# Mutational analysis of a minibinder against an Arenimonas SRPBCC domain-containing protein

The target is an SRPBCC domain-containing protein from Arenimonas.

Target sequence: MAIAPDLIATPGVVDLSFRRLLPAPRARVWAAWTEAARFAQWFGPHGSRVDPCEVDARVGGRLFFCHRHLDYPDVWVLGEYTEVVPMERLVFTVGFADPDGQPRPRDNFAAQSRIEVVLSDHAAGTEMRIRHTGLSSDQGESIGWRQSLERLESLFRTDPA

Starting binder sequence: MEEITEEDIRELRELHRKVREKYKNSKDFDRSVLFILSAVDRFLEEYEKNGGSDISSEEFFDEFFSPEEFKSVIRLLRQQLQ

In silico complex, binder last:
Amino acid sequence: MAIAPDLIATPGVVDLSFRRLLPAPRARVWAAWTEAARFAQWFGPHGSRVDPCEVDARVGGRLFFCHRHLDYPDVWVLGEYTEVVPMERLVFTVGFADPDGQPRPRDNFAAQSRIEVVLSDHAAGTEMRIRHTGLSSDQGESIGWRQSLERLESLFRTDPA
Amino acid sequence: MEEITEEDIRELRELHRKVREKYKNSKDFDRSVLFILSAVDRFLEEYEKNGGSDISSEEFFDEFFSPEEFKSVIRLLRQQLQ
Repeated sequence: MAIAPDLIATPGVVDLSFRRLLPAPRARVWAAWTEAARFAQWFGPHGSRVDPCEVDARVGGRLFFCHRHLDYPDVWVLGEYTEVVPMERLVFTVGFADPDGQPRPRDNFAAQSRIEVVLSDHAAGTEMRIRHTGLSSDQGESIGWRQSLERLESLFRTDPA
Repeated sequence: MEEITEEDIRELRELHRKVREKYKNSKDFDRSVLFILSAVDRFLEEYEKNGGSDISSEEFFDEFFSPEEFKSVIRLLRQQLQ
């Protein structure tokens, strides 16, 4: 049986990592992840919106939202926060869900993946590091992260405070 | 080998159309496919704004897709049609 995780982790496949320098204090960046109204402003591809959006950023709390797009079907996401260290570290799962908030595993899709967000102070504001693990060999998530992070960065360019 | 041609753009457009049609009312539509299709929407829209000719400028493609990302997008779209 040659399915060891190390052999699966080829370039550009299992784990995604991103680093951004954001011109805002950690409290503002933290709020962008942990307050539903703010999270909904940036998370997702260009041309989409997040609605509804439920964020309960405490250990055991629920993350539940829909990516809506004019031209494509709704994509419902359900997750759970597993680590919450205010303004420092946020860890949660994400998975495929039905509109009624129930997990909906699919034959061709990973049941869940895990997102880790680490924030630290930086002379330019906040250094944010993200790891997204538990993904299949699908590179669409990397493209989606670039789009979401562009939207997040845009929020701070016009109102850094 | 890094140049993206008009034939590549035509293939991208056709694959995008087919994948969009495949998932039009599908219950199996997921975030990855949404992200890919949305990114291709932006890319094609900007490509058309710039005349739609062979734009092998690294600056244009670096804004949307590196050459490797472009090839990966084509591959991923083909996989959706298997």

All structures and outcomes below are computed predictions, and none has been tested by experiment.

## Step 1: F35A

Of the starting design and the F35A variant, the better predicted binder is the variant. Phe35, in the binder's second helix, packs against target Gly44, Pro45, Gly140, Glu141 and Gly144. Alanine retains only the Pro45 contact and the backbone hydrogen bond to target Gln147. Binder Ser38 trades packing on target Pro45 for a hydrogen bond to the backbone of target His46, while binder Arg31 loses its salt bridge to target Glu141.

A smaller residue may let the helix sit more comfortably against this glycine-rich surface. The variant becomes the template, the best design so far, on which further mutations are made.

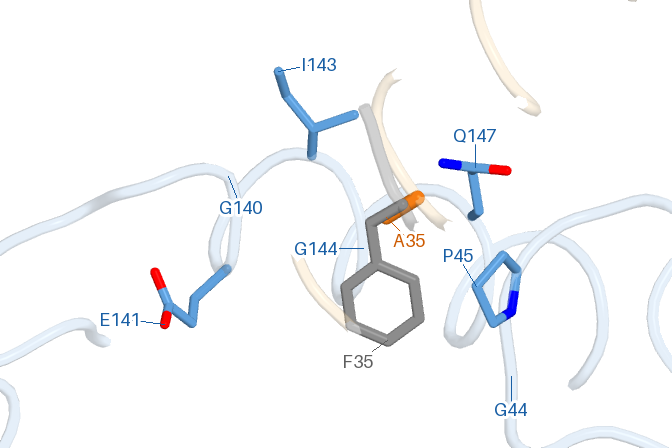
F35A near target Gly44, Pro45, Gly140 and Gln147, with the old side chain in gray, the new one in orange and target residues in blue. Here and below, any dashes link polar atoms that lie close in one sampled model; the text follows the consensus of the predictions, so the two can differ.

## Step 2: Y23F+D41E+E63Q

Grafting Y23F+D41E+E63Q onto the template is predicted to loosen its grip on the target considerably. In the binder's second helix, Asp41 both packs on target Tyr72 and hydrogen-bonds to it. The longer glutamate keeps the bond, loses the packing and lies close to the like charge of target Asp71. Binder positions 23 and 63 only graze the target before and after. Charge repulsion is a plausible cause, but the mutations are not tested separately, and none is retained.

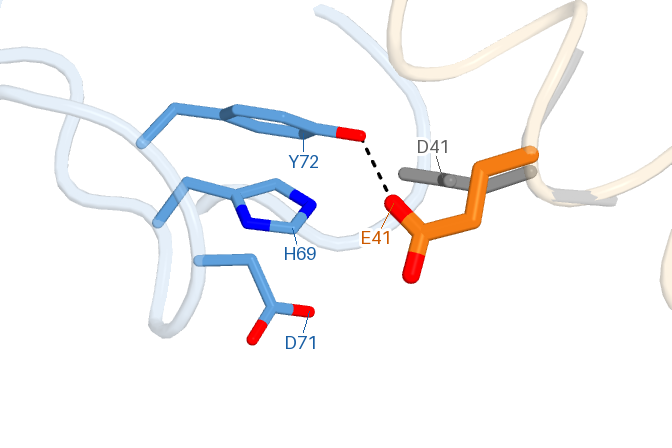
D41E beside target His69, Asp71 and Tyr72.

## Step 3: D30E

The D30E variant shows essentially unchanged binding in the model. In the loop before the binder's second helix, aspartate and glutamate both rest against target Phe96 and Phe109, so the extra methylene appears to add little. A new salt bridge between binder Asp28 and target Arg104 brings no evident benefit, and the template keeps Asp30.

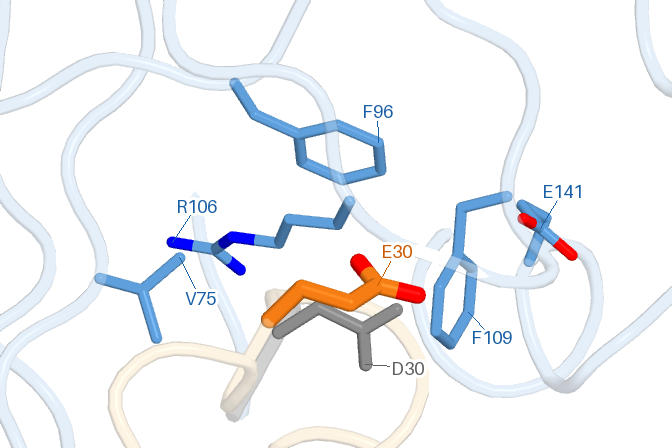
D30E with target Phe96, Arg106 and Phe109.

## Step 4: F29P

The F29P variant is expected to bind more weakly than the template. Phe29, in the same binder loop, lies against target Tyr72, Pro73 and Val75. Proline keeps the latter two and forms a backbone hydrogen bond to target Arg106, but no longer reaches Tyr72.

Binder Tyr23 now packs on target Tyr72 and Pro73, yet other links disappear, including binder Leu34 with target His67 and binder Arg42 with target Glu150. A small, rigid residue probably fits this nonpolar patch less well than a phenyl ring. Phe29 stays.

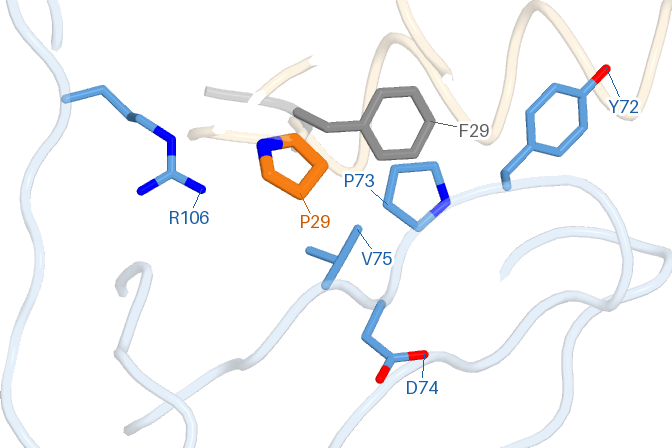
F29P against target Tyr72, Pro73, Val75 and Arg106.

## Step 5: D28G

Between the template and the D28G variant, neither is the clearly better predicted binder. Binder Asp28 hydrogen-bonds through its backbone to target Arg106, whereas glycine makes no persistent contact. The salt bridge from binder Arg20 to target Asp71 also goes. These polar links seem dispensable, perhaps because water competes for the same groups. The template is unchanged.

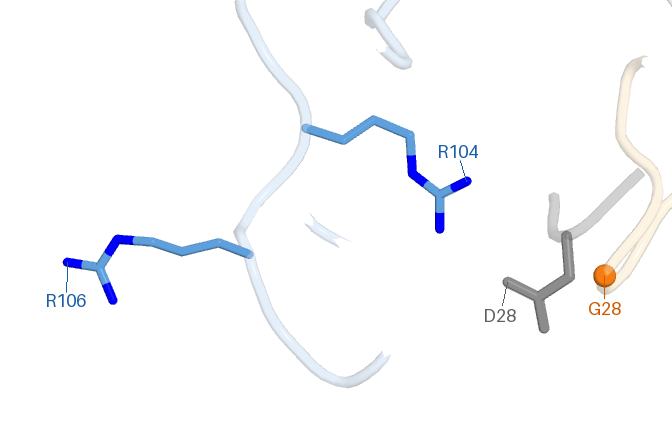
D28G near target Arg104 and Arg106.

## Step 6: F29W

Introducing F29W loosens the template's predicted grip on the target. Like phenylalanine, tryptophan covers target Tyr72, Pro73 and Val75, and it adds a hydrogen bond to the Pro73 backbone. However, binder Leu34 again loses its contact with target His67. The larger ring may disturb the seating of the adjoining helix, outweighing the new bond. The mutation is dropped.

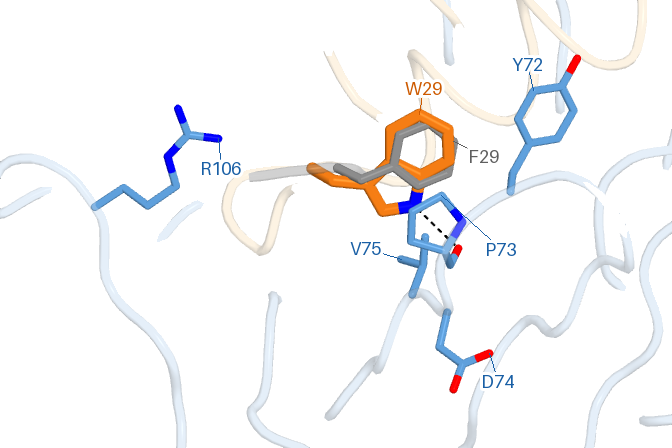
F29W against target Tyr72, Pro73 and Val75.

## Step 7: S38M

The S38M variant shows sharply reduced binding in the model. Ser38, in the binder's second helix, hydrogen-bonds to the backbone of target His46. Methionine gives up that bond and spreads across target Pro45, Gly47, Ser48, His69 and Tyr72, while binder Leu34 parts from target His67. Despite its wider contact, the long side chain probably crowds a place where the helix must approach closely. Ser38 is kept.

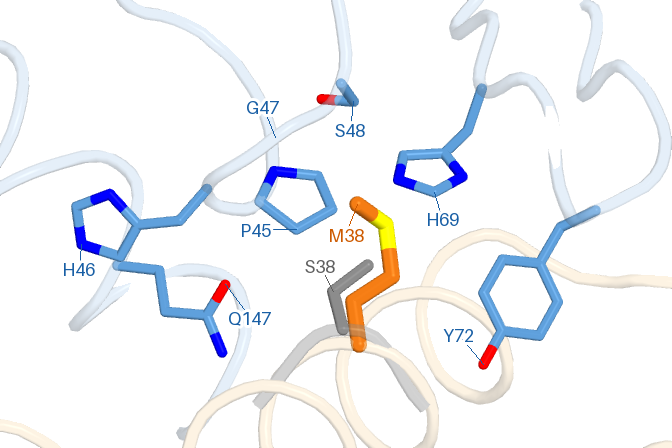
S38M among target Pro45, His46, Gly47, Ser48, His69 and Tyr72.

## Step 8: S32N

The S32N variant is expected to bind more strongly than the template. Ser32, near the start of the binder's second helix, packs only on target Gly140. Asparagine extends this contact to target Gln139 and Glu141 and hydrogen-bonds to Glu141. Its amide seems to have the reach and polarity to suit the acidic start of this target helix. S32N joins F35A in the template.

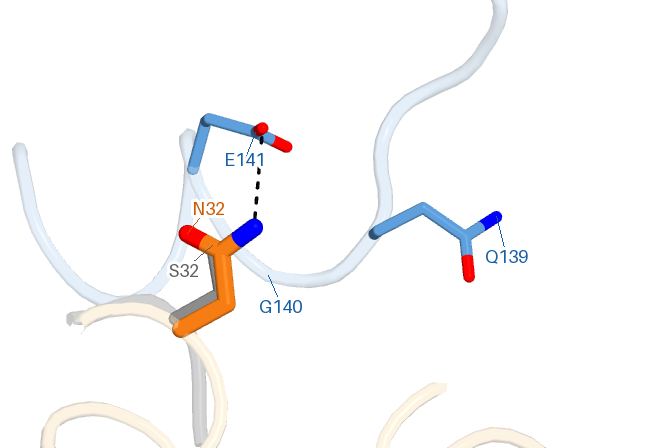
S32N beside target Gln139, Gly140 and Glu141.

## Step 9: S38T

Of the template and the S38T variant, neither has a clear advantage in predicted binding. Threonine replaces the binder serine's bond to the target His46 backbone with one to target Gln147, and packs on target Pro45 and Tyr72. Binder Ala35 also gains contact with target Ile143. Unlike methionine, threonine remains small and keeps a hydroxyl, which may explain why it is tolerated. The template retains serine.

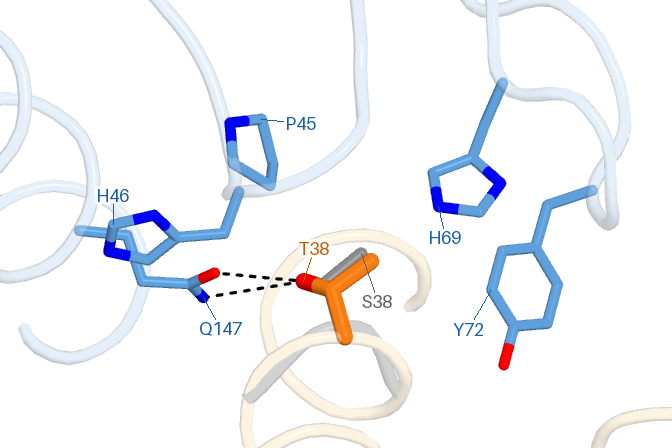
S38T with target Pro45, His46, Tyr72 and Gln147.

## Step 10: F29P

Grafting F29P onto the template, which now carries Asn32, greatly loosens its predicted grip. As in step 4, proline loses target Tyr72, keeps Pro73 and Val75, and forms a backbone bond to Arg106. Binder Leu34 again separates from target His67, and the backbone of binder Lys27 releases target Arg104. The contacts do not make clear why the penalty is larger here. Proline is not adopted.

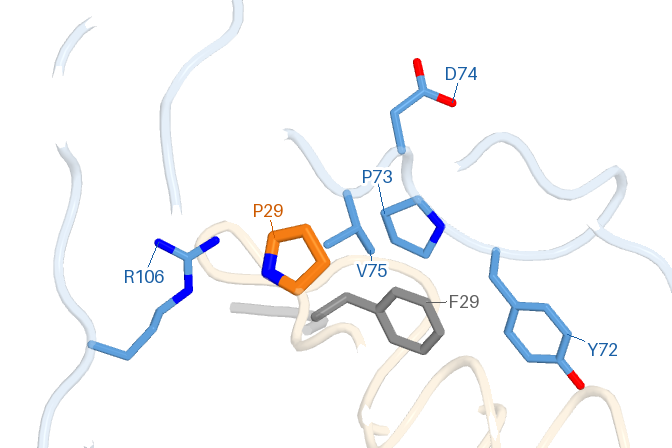
F29P near target Tyr72, Pro73, Val75 and Arg106.

## Step 11: F29M+L37I+R42Q

The F29M+L37I+R42Q variant shows greatly reduced binding in the model. Binder Met29 contacts the same target residues as phenylalanine, and binder Ile37, like leucine, packs on target Tyr72. Further along the second helix, binder Gln42 stays against target His46 but lacks the charge that lets arginine pair with target Glu150. Hydrogen bonds from binder His16 to target Tyr72 and from binder Lys27 to target Arg104 also vanish.

The missing salt bridge or the altered side-chain shapes could be responsible, and their effects cannot be separated. The set is discarded.

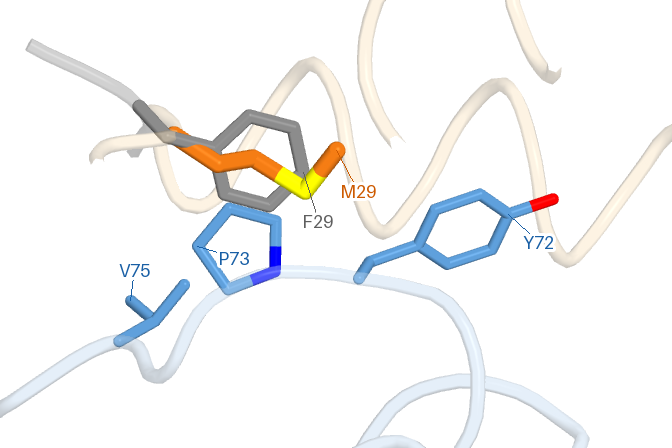
F29M against target Tyr72, Pro73 and Val75.

## Step 12: E45L

The E45L variant is expected to bind on par with the template. Position 45, in the binder's second helix, makes no stable target contact as either glutamate or leucine. The added hydrophobic surface apparently finds no partner, and Glu45 remains.

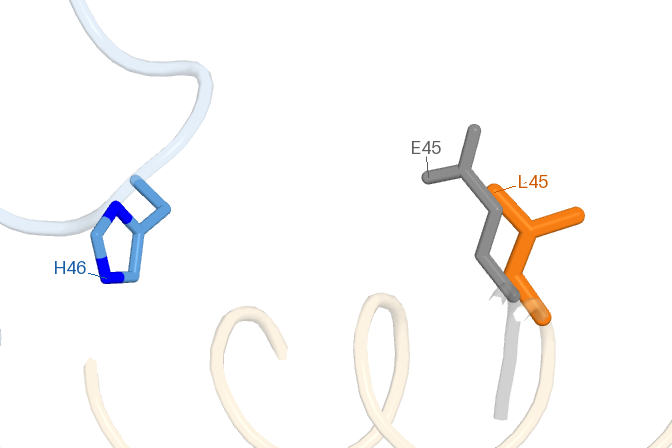
E45L with target His46.

## Step 13: F29H

Of the template and the F29H variant, the better predicted binder is the template, by a wide margin. With histidine, the model cannot place the binder reliably, so no new contacts can be described. The smaller, more polar imidazole may be a poor substitute for phenylalanine on target Tyr72, Pro73 and Val75. Binder Phe29 is retained.

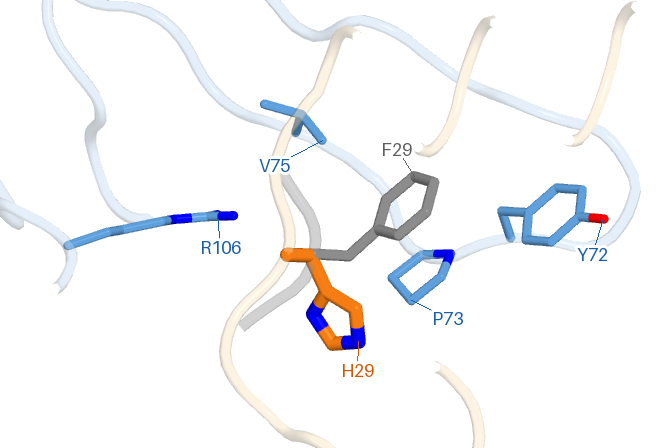
F29H with target Tyr72, Pro73, Val75 and Arg106.

## Step 14: F65L+S72L+Q79K

Adding F65L+S72L+Q79K to the template improves its predicted grip on the target. In the binder's fourth helix, Ser72 has no lasting contact, whereas leucine packs on target Ile143, as binder Glu69 now does too. Binder positions 65 and 79 merely brush target Arg146 and Gln139, respectively, before and after. Polar links from binder His16 to target Tyr72 and from binder Arg20 to target Asp71 are lost.

Hydrophobic packing between leucine and isoleucine is the likeliest source of the gain, although no variant isolates it. All three mutations enter the template.

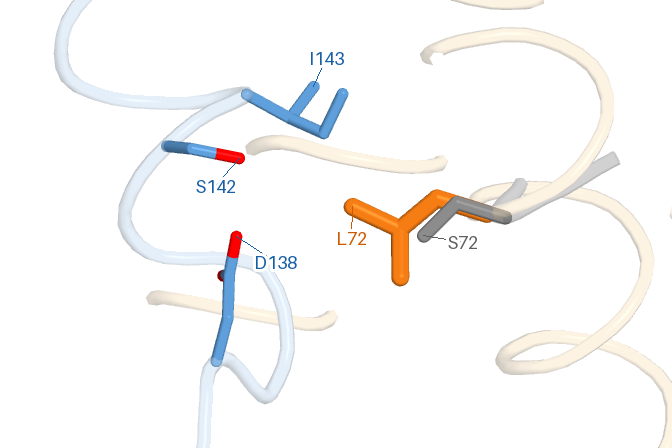
S72L near target Asp138, Ser142 and Ile143.

## Step 15: D30T

The D30T variant shows about the same modelled binding as the template. Binder Asp30 now only skims target Val75, Phe96 and Arg106, while threonine packs on Phe96. Meanwhile, binder Asn32 exchanges packing on target Gly140 and Glu141 for a hydrogen bond to the target Gln139 backbone. These changes may offset each other, or position 30 may simply be permissive, as step 3 suggests. Asp30 stays.

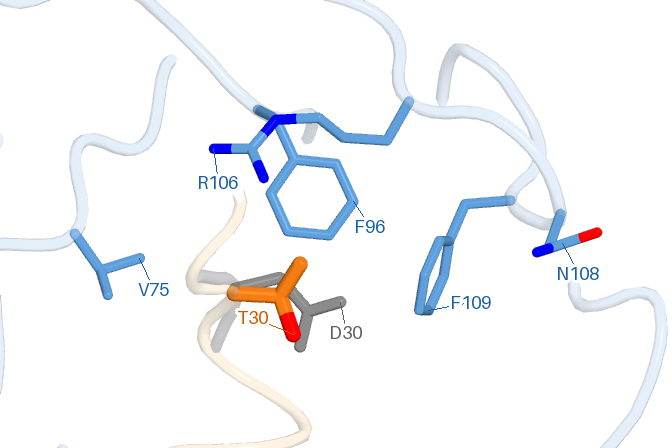
D30T near target Val75, Phe96 and Arg106.

## Step 16: R31V

The R31V variant is expected to bind about as well as the template. At the start of the binder's second helix, Arg31 packs on target His67 and Val75, whereas valine contacts His67 and Phe96. Binder Ala35 gains target Pro45, binder Arg20 regains its salt bridge to target Asp71, and binder Leu34 loses target Val75. Arginine appears to contribute packing more than charge here, a role valine can also fill. The mutation is not carried forward.

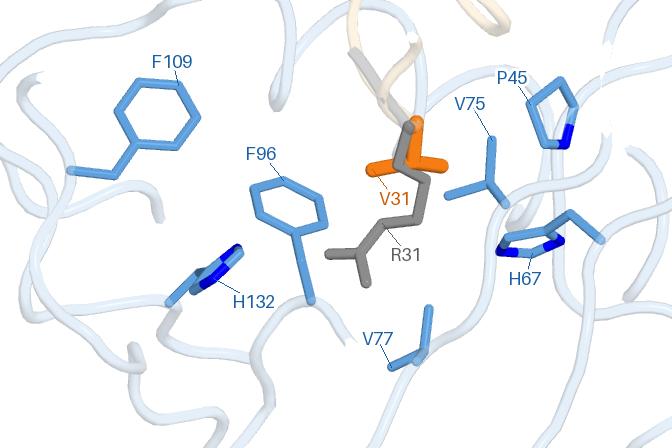
R31V among target His67, Val75, Val77 and Phe96.

## Step 17: S38T

Between the current template and its S38T variant, the prediction favors neither. As in step 9, threonine trades the bond to the target His46 backbone for one to Gln147 and packs on Pro45 and Tyr72. Binder His16 recovers its hydrogen bond to target Tyr72. The two small hydroxyl side chains again appear interchangeable, and Ser38 remains.

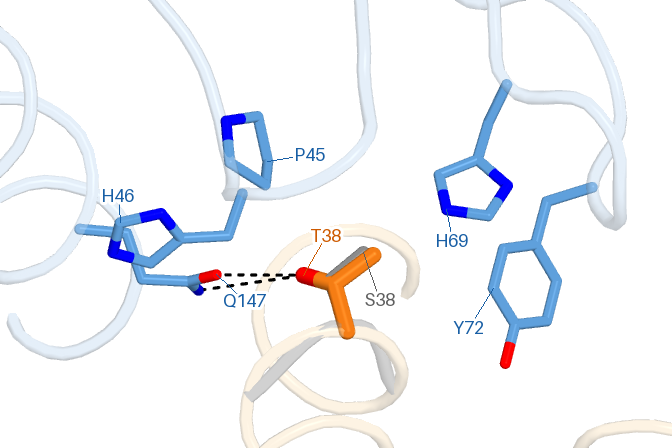
S38T beside target Pro45, His46, Tyr72 and Gln147.

## Final design

The best design is the template from step 14, carrying S32N+F35A+F65L+S72L+Q79K. It is predicted to bind far better than the starting design, and its interface is modelled with confidence.

Final binder sequence: MEEITEEDIRELRELHRKVREKYKNSKDFDRNVLAILSAVDRFLEEYEKNGGSDISSEEFFDEFLSPEEFKLVIRLLRKQLQ

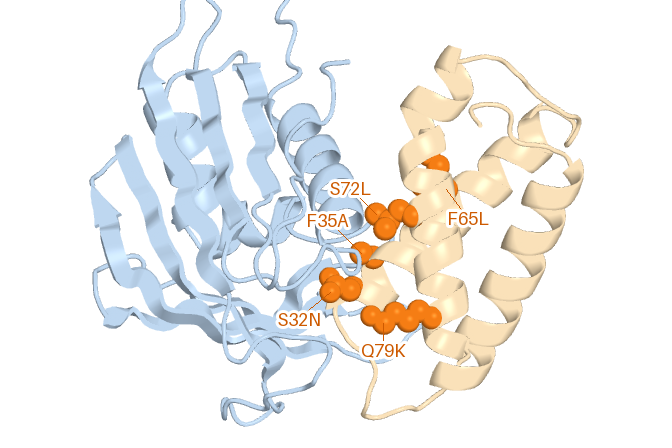
The final complex, with the target in pale blue, the binder in pale orange and side chains that differ from the start as orange spheres.

## What the target favors

The modelled interface centers on the binder's second helix and the loop before it. The predictions favor phenylalanine at binder position 29, against target Tyr72, Pro73 and Val75. Binder Leu34, Leu37 and Asp41 also surround target Tyr72, and contact between binder Leu34 and target His67 is lost in several variants predicted to be weaker.

Along this helix, the predictions favor asparagine at 32 to bond with target Glu141, alanine over phenylalanine at 35, and serine or threonine at 38. Binder Asp41 and Arg42, the latter paired with target Glu150, are prudent to keep, although each is changed only in combination. On the binder's fourth helix, Leu72 and Val73 offer nonpolar packing to target Ile143, with Glu69 pairing with target Arg146 and Leu76 resting on target Gln139.

Binder positions 28, 30, 31 and 45 tolerate the substitutions tried without a predicted gain. The predictions disfavor proline, tryptophan or histidine at 29, bulky side chains at 35 or 38 and, more tentatively, a longer acidic side chain at 41 near target Asp71.